Designing a minibinder against a TfoX N-terminal domain

The target, from a TfoX N-terminal domain-containing protein of unclassified Actinomycetota: MAALLERLPSDPKLGLATMFRSPAISWGGTVVAFAGRRRRVIVKLTLGRAAELIDAGRAEPVTMGRRTMREWAAIPAVGAGEEAIEAWLPYVAEGVANAQPH

The starting binder, 82 residues long: QSIAELAKEILEEVAKSASPSEALNHLNFLREFLSEQQPSKVLDRLINSIIRGFRNGKLSKKEVIRLILRAVKEHERELRSQ

In silico complex, binder last:
């Protein structure tokens, strides 16, 4: 999460947070992304955008038990280290943009 | 697992939160979960009011957890009686 935050455009409302005891990124006090299991970044998107990525095989559903959080998507790592960070960055940036007012 | 049982799991994370900010992160996630899985205008208003009370310092973390769990359980009971 810290490496992702470093690469995002500078914004005083961006910050590190904690969600489900995992590292997270917030904007204006709202969590937009957090670390998931199995090298996933869990991002809050829109209903349509999350579904689009899942249907394309680029993300996985986020669940609580058998129930799905349909605005969220779990983005698997692409490669390792810096490669994975660069690959996650556009999705996290989408989450940040969606959290901002018009 | 029932909606109330899953809500209780998220509320356990609220209870374990080290700060009001972390508690709010889990409460906001819970609100989204309930809004999606158990759509109800009445329940949504009640959950939002309880979370607002926590944010404004009118309700403690323990009070918020108790009130939300009660609201969810009572709402489930009402649905089953229809």
């Amino acid at each position: 999460m810290a490496a992702l935050l470093e690469r995002l455009p500078s914004d005083p409302k961006l910050g590190l947070a904690t969600m489900f005891r995992s590292p997270a990124i917030s904007w204006g006090g709202t969590v937009v992304a957090f670390a998931g299991r199995r090298r996933r970044v869990i991002v809050k998107l829109t209903l349509g955008r999350a579904a689009e990525l899942i249907d394309a095989g680029r993300a996985e559903p986020v669940t609580m038990g058998r129930r799905t959080m349909r605005e969220w998507a779990a983005i698997p790592a692409v490669g390792a280290g810096e490669e994975a960070i660069e690959a996650w960055l556009p999705y996290v940036a989408e989450g940040v943009a969606n959290a901002q007012p018009h | 697992q029932s909606i109330a049982e899953l809500a209780k799991e998220i509320l356990e994370e609220v209870a374990k939160s080290a700060s009001p900010s972390e508690a709010l992160n889990h409460l906001n996630f819970l609100r989204e979960f309930l809004s999606e899985q158990q759509p109800s205008k009445v329940l949504d208003r009640l959950i939002n009011s309880i979370i607002r009370g926590f944010r404004n310092g009118k309700l403690s973390k323990k009070e918020v957890i108790r009130l939300i769990l009660r609201a969810v359980k009572e709402h489930e009971r009402e649905l089953r009686s229809q």

The binder's first two helices cover a site made of strands and loops. The target offers nonpolar side chains (Met19, Phe20, Met64, Met69, Trp72), positive charges (Arg21, Lys44, Arg67, Arg70) and accessible backbone. All structures and outcomes here are computed predictions, with nothing measured in the laboratory.

Each step makes two mutations in the working design, the best binder so far, and is compared with it. Mutations are always in the binder, and target residues are marked as such.

What happens with isoleucine in place of Lys16 and glutamine in place of Glu36? Predicted affinity rises. On helix 1, Lys16 put a positive charge near target Arg21, whereas Ile16 rests against that arginine, probably relieving repulsion. On helix 2, Gln36 gives up a salt bridge to target Arg70 and contact with target Met69, but keeps the hydrogen bond to Arg70's backbone. Either mutation could be responsible, and both enter the working design.

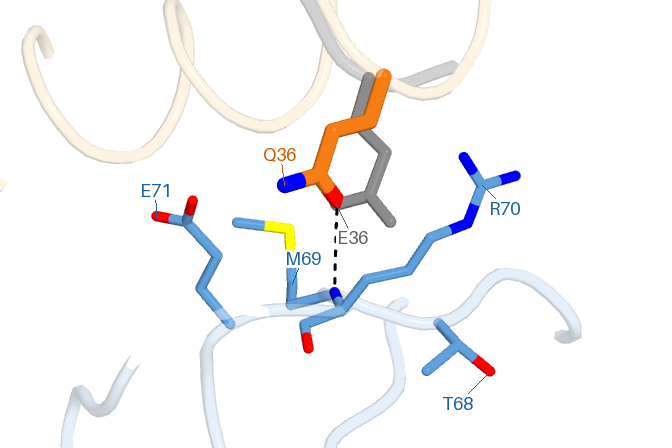
Glutamine in place of Glu36 near target Met69, Arg70 and Glu71, with the old side chain gray, the new one orange and target residues blue. Dashes in these pictures mark polar contacts in a single prediction; a bond that most other predictions lack is treated as absent in the text.

What about phenylalanine in place of Leu6 and leucine in place of Phe33? The result is a large predicted loss. Phe6, on helix 1, keeps the leucine's contacts with target Met64 and Arg67. Phe33, on helix 2, spanned those residues and target Met69, but Leu33 reaches only Met69. Binder Glu32 also loses its hydrogen bond to target Trp72. Leucine may fill this space less well than a flat ring.

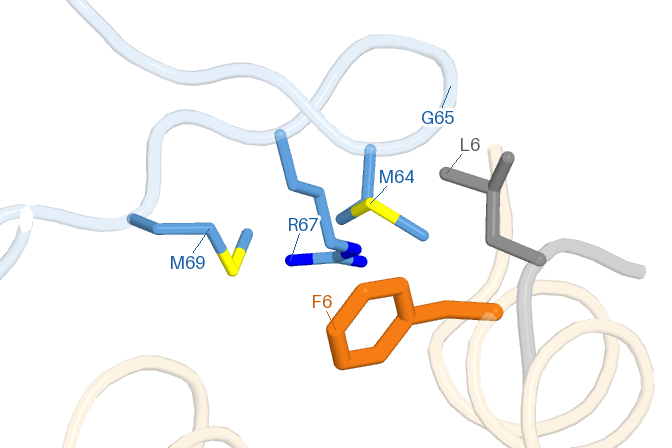
Phenylalanine in place of Leu6, with target Met64, Gly65, Arg67 and Met69.

How does the binder fare with alanine in place of Leu6 and lysine in place of Phe33? It is expected to be a much weaker binder. The variant cannot be placed reliably on the target, so its contacts are unknown. Plausibly, alanine removes nonpolar surface from target Met64, while lysine brings a positive charge toward the methionines and target Arg67.

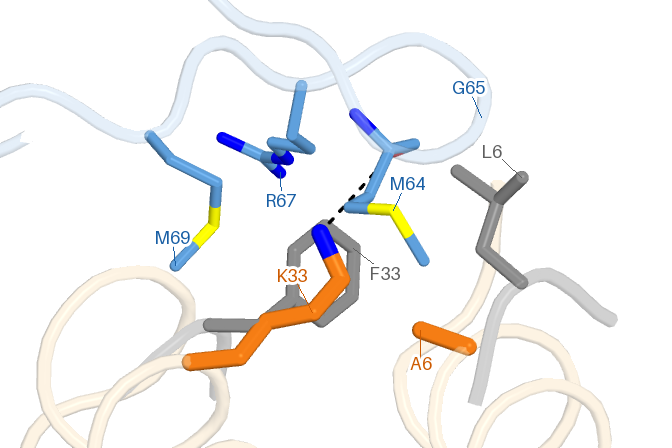
Lysine in place of Phe33 and alanine in place of Leu6, with target Met64, Arg67 and Met69.

What follows from alanine in place of Glu13 and glutamine in place of Glu32? The pair is expected to hurt. Ala13 still touches target Phe20 but loses the salt bridge to target Arg21. Gln32 keeps the hydrogen bond to target Trp72 but loses the salt bridge to target Lys44. Those ion pairs together seem to outweigh any relief from removing a negative charge near target Glu71.

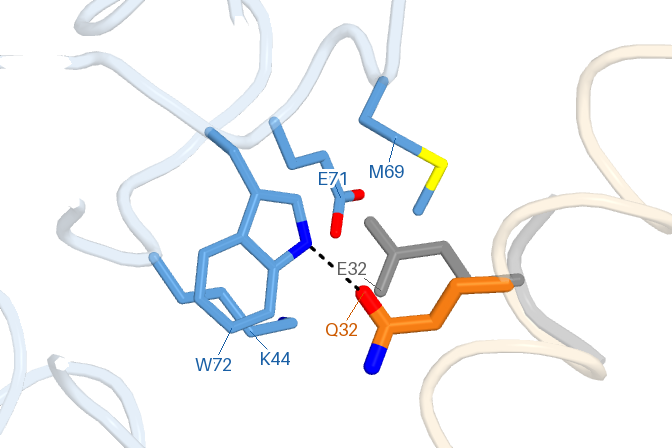
Glutamine in place of Glu32, with target Lys44, Met69, Glu71 and Trp72.

And histidine in place of Glu22 with lysine in place of Glu32? Predicted affinity falls sharply, and no dependable binding arrangement emerges. Glu22, early in helix 2, lay against target Thr18. Lys32 would put a positive charge where the glutamate paired with target Lys44, a likely source of repulsion, though the histidine may contribute too.

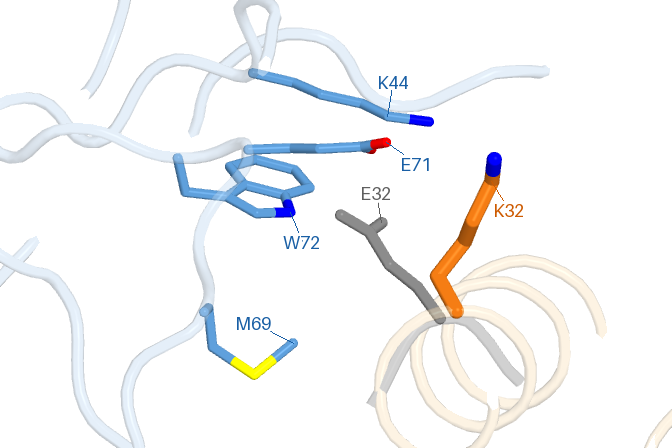
Lysine in place of Glu32, with target Lys44, Glu71 and Trp72.

What comes of leucine in place of Glu22 and tryptophan in place of Phe33? This variant is predicted to bind far more weakly, and its position on the target is uncertain. Tryptophan may be too bulky for the space among target Met64, Arg67 and Met69. Leucine also removes a negative charge from the binder as it faces a positively charged site.

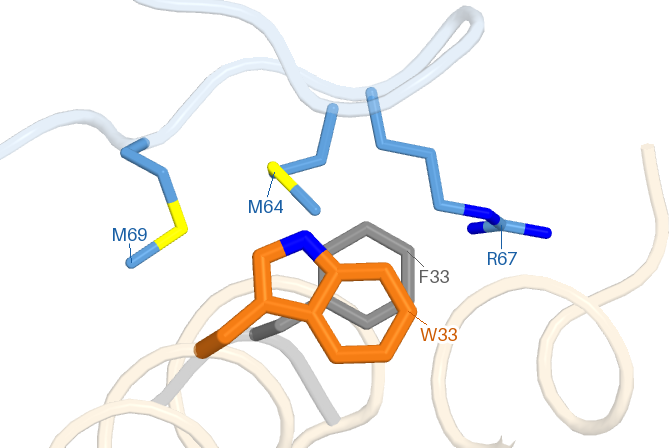
Tryptophan in place of Phe33, with target Met64, Arg67 and Met69.

How do lysine in place of Ile16 and tyrosine in place of His26 compare? They give a predicted loss. Tyr26 keeps the histidine's contacts with target Met19 and Phe20, including the backbone hydrogen bond. Lys16 restores the like charge near target Arg21, and binder Glu13 loses its salt bridge there. The start of helix 2 also trades contacts with target Thr18 for bonds to the backbone of target Gly29 and Val31. Repulsion is a plausible cause, but so is this rearrangement.

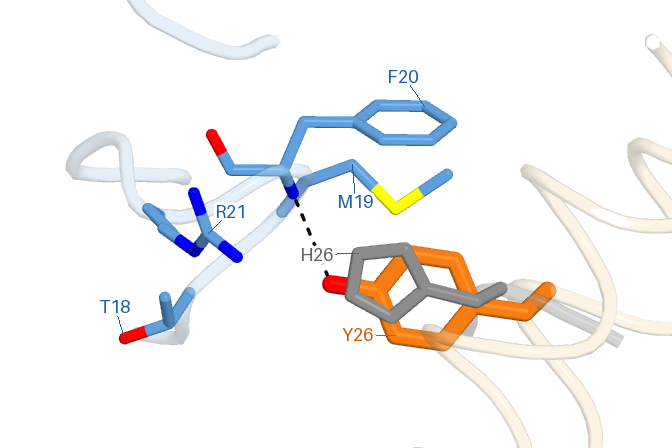
Tyrosine in place of His26, with target Thr18, Met19, Phe20 and Arg21.

What if we put aspartate in place of Glu9 and lysine in place of Phe29? The binder is expected to be much weaker, with no trustworthy placement. Glu9 only grazed target Met64, whereas Phe29, on helix 2, sat among target Met19, Phe20, Met64, Met69 and Trp72. Burying a charge in that nonpolar pocket is the likelier problem.

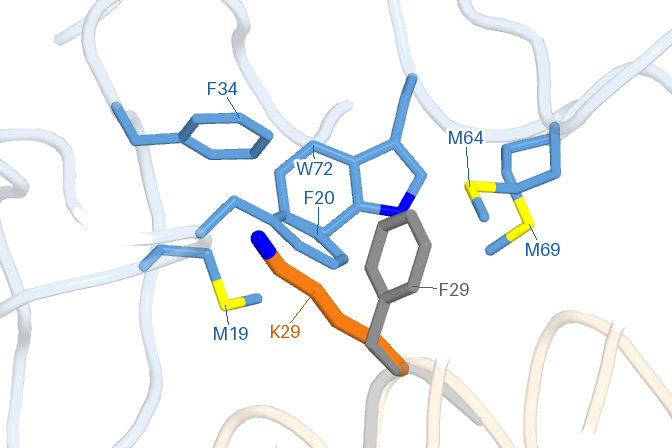
Lysine in place of Phe29, laid onto the earlier design's pose, with target Met19, Phe20, Met64, Met69 and Trp72.

What about asparagine in place of Leu6 and tyrosine in place of Phe29? Predicted affinity is essentially unchanged. Tyr29 keeps all the phenylalanine's pocket contacts, suggesting that the ring matters and a hydroxyl is tolerated. Asn6 exchanges nonpolar contact with target Met64 and Arg67 for a hydrogen bond to Arg67. The working design still carries only the first step's mutations.

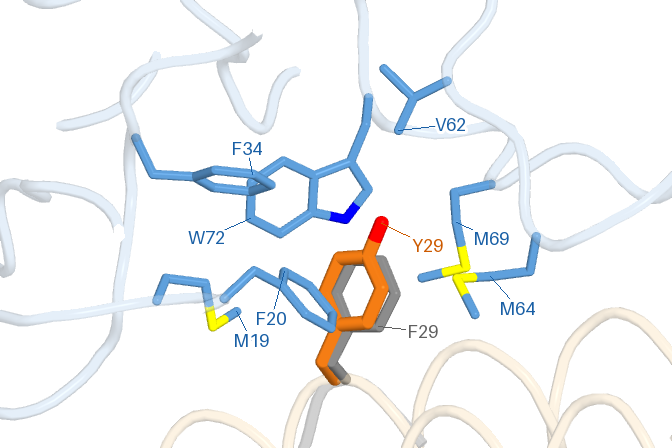
Tyrosine in place of Phe29, with target Met19, Phe20, Met64, Met69 and Trp72.

What do glutamate in place of Gln36 and glutamate in place of Gln37 do? The variant is predicted to bind more weakly. Glu36 keeps its hydrogen bond to the backbone of target Arg70, without regaining the salt bridge. Glu37 forms a salt bridge with target Arg67 but loses the hydrogen bond to the backbone of target Thr68. Glutamate cannot donate a hydrogen bond as glutamine can, and an exposed ion pair may be poor compensation.

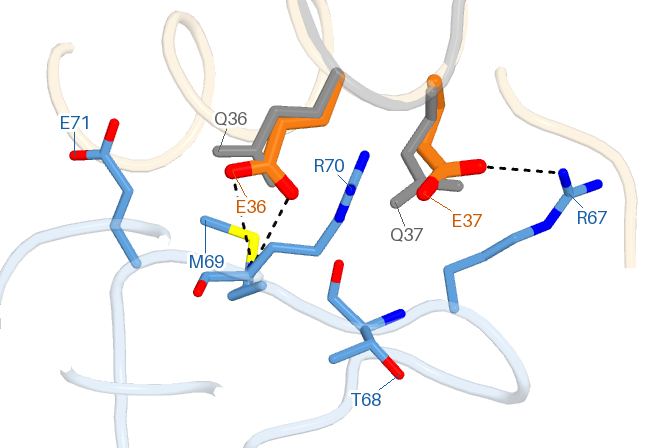
Glutamates in place of Gln36 and Gln37, with target Arg67, Thr68, Met69 and Arg70.

Where do tyrosine in place of Phe33 and asparagine in place of Gln36 lead? They bring a large predicted loss. Tyr33 touches target Arg67 and Met69 but no longer Met64. The shorter Asn36 stops lying against target Arg70 and holds it only through a hydrogen bond from the binder's backbone. A hydroxyl may fit poorly at 33, or position 36 may need glutamine's reach.

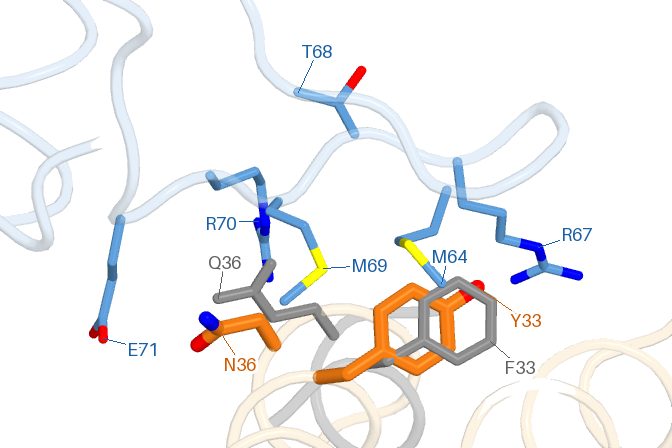
Tyrosine in place of Phe33 and asparagine in place of Gln36, with target Met64, Arg67, Met69 and Arg70.

What happens with arginine in place of Gln1 and methionine in place of Ile10? These mutations are expected to hurt. Arg1, at the binder's tip, only brushes target Arg67, much as the glutamine did. Met10 keeps the isoleucine's contact with target Met64, although binder Leu6 loses its own. The contacts offer little explanation.

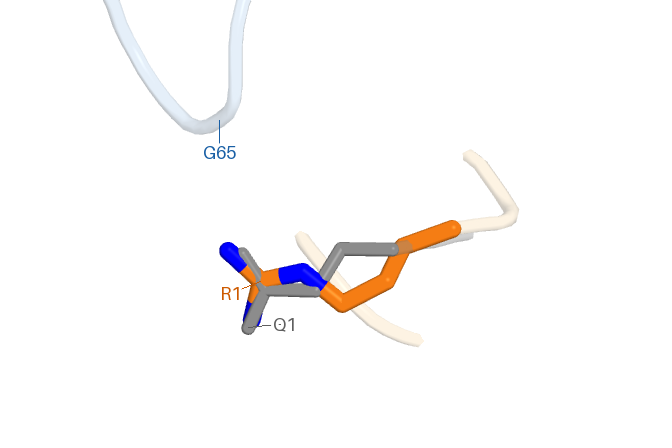
Arginine in place of Gln1, with target Gly65.

How about asparagine in place of His26 and histidine in place of Gln37? This variant is predicted to bind more tightly. Asn26 lets go of target Met19 but keeps the hydrogen bond to target Phe20's backbone. His37, like the glutamine, lies against target Arg67 and bonds to target Thr68's backbone. Elsewhere, binder Ile10 reaches target Phe20 and binder Glu22 bonds to target Arg21's backbone, while binder Leu6 leaves target Arg67. The smaller residue at 26 may let the helices settle closer, though neither mutation is tested alone. Both join the working design.

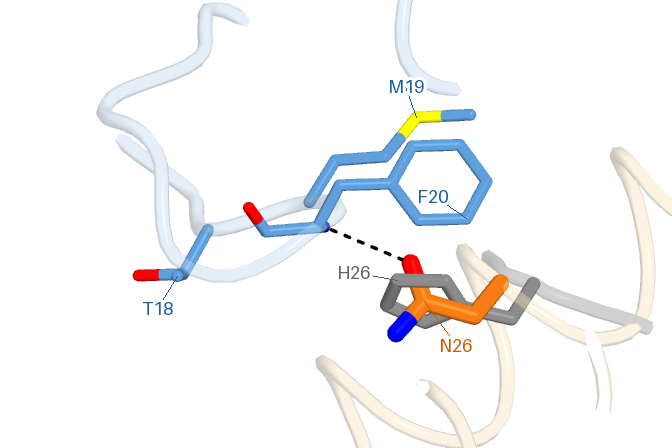
Asparagine in place of His26, with target Thr18, Met19 and Phe20.

What results from tryptophan in place of Glu22 and tryptophan in place of Glu32? Predicted affinity falls steeply, and the complex cannot be modelled with confidence. The glutamates bonded to target Arg21's backbone and to target Lys44 and Trp72, respectively. Large neutral rings cannot form the Lys44 salt bridge and may crowd both spots.

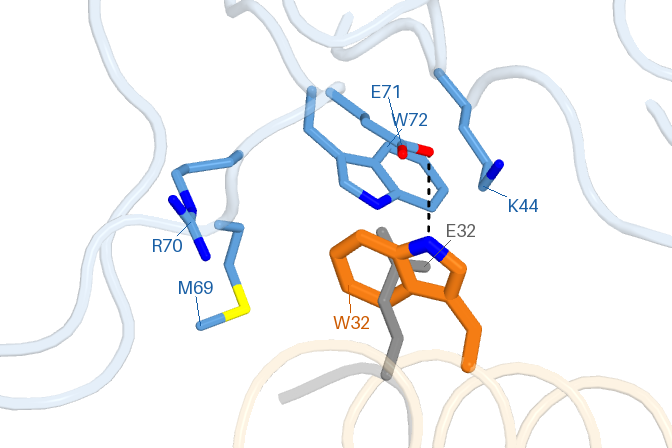
Tryptophan in place of Glu32, with target Lys44, Met69, Glu71 and Trp72.

And phenylalanine in place of Ile3 with tyrosine in place of His37? A weaker binder is expected. Phe3 touches target Arg67 as the isoleucine did. Tyr37 keeps the backbone hydrogen bond and spreads onto target Thr68 and Arg70, while binder Leu6 loses target Met64. The added bulk may nudge helix 1 away, but the contacts do not settle the cause.

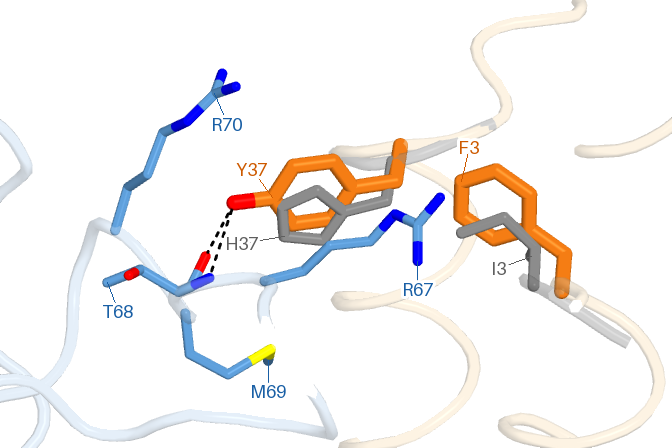
Tyrosine in place of His37 and phenylalanine in place of Ile3, with target Arg67, Thr68, Met69 and Arg70.

What do tyrosine in place of Gln1 and valine in place of Phe29 bring? The predicted loss is large, and the binding geometry is unresolved. Gln1 hardly met the target, so suspicion falls on Val29. Although nonpolar, valine is probably too short to span the pocket from target Phe20 to Trp72, and it suits helices poorly.

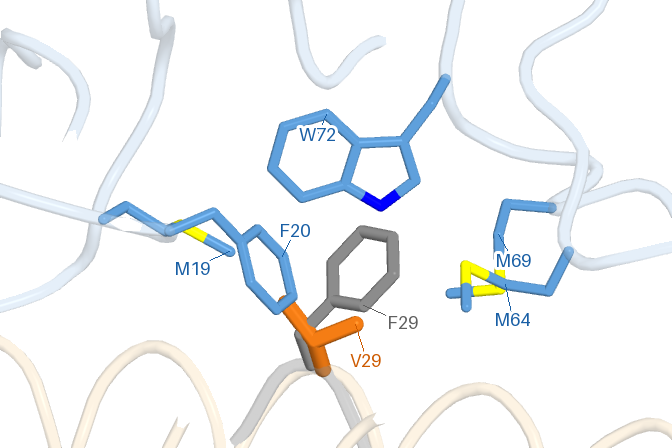
Valine in place of Phe29, laid onto the earlier design's pose, with target Met19, Phe20, Met64, Met69 and Trp72.

How does the design respond to tyrosine in place of Glu22 and glutamine in place of Glu32? It is predicted to bind much more weakly. Tyr22 keeps the glutamate's contacts and adds target Met19, but binder Asn26 no longer rests against target Phe20. Gln32 again bonds to target Trp72 without a salt bridge to target Lys44. That missing ion pair is a suspect shared by every mutation tried at 32.

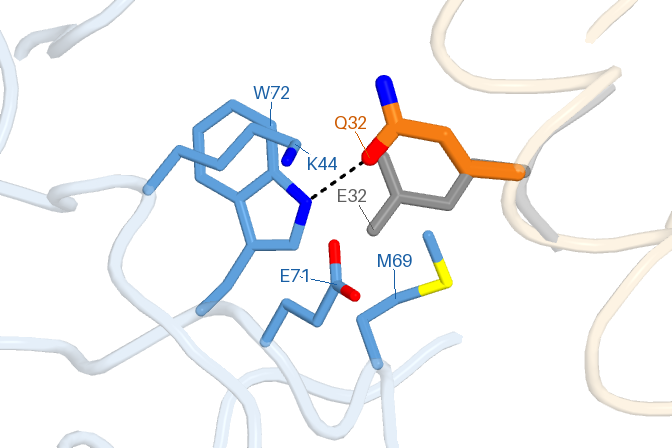
Glutamine in place of Glu32, with target Lys44, Met69, Glu71 and Trp72.

The best design overall carries Ile16, Asn26, Gln36 and His37. Its modelled interface is confident, and it is expected to be a much stronger binder than the start.

Its sequence is: QSIAELAKEILEEVAISASPSEALNNLNFLREFLSQHQPSKVLDRLINSIIRGFRNGKLSKKEVIRLILRAVKEHERELRSQ

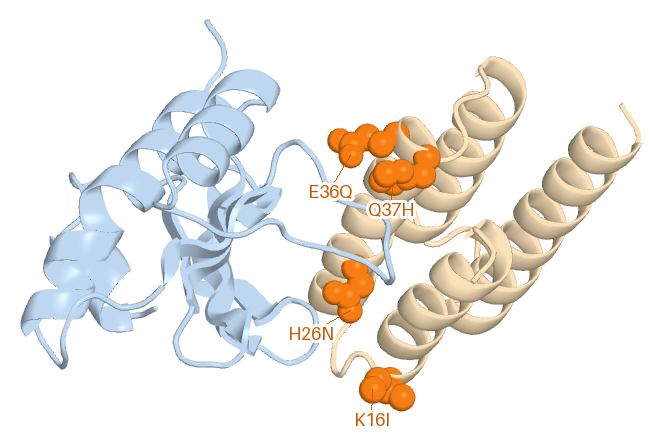
The final complex, with the target pale blue, the binder pale orange and side chains that differ from the start as orange spheres.

What does this target want from a binder? Because mutations came in pairs, each preference is an inference. At the center, the predictions favor aromatic rings against the target's methionines: phenylalanine or tyrosine at binder position 29, and phenylalanine at 33. Variants with smaller or charged residues at either position, or larger rings at 33, all show large predicted losses.

Around that core, the predictions favor Glu13 facing target Arg21, Glu32 facing target Lys44, and a nonpolar residue rather than lysine at 16. Glu22 is also best kept, since every variant replacing it is predicted to bind far more weakly. Modestly sized polar residues, Asn26, Gln36 and His37, suit the backbone of target Phe20, Arg70 and Thr68, respectively. The predictions argue against placing positive charges near the target's own, adding bulky rings at the rim, and giving up a backbone hydrogen bond for an exposed salt bridge.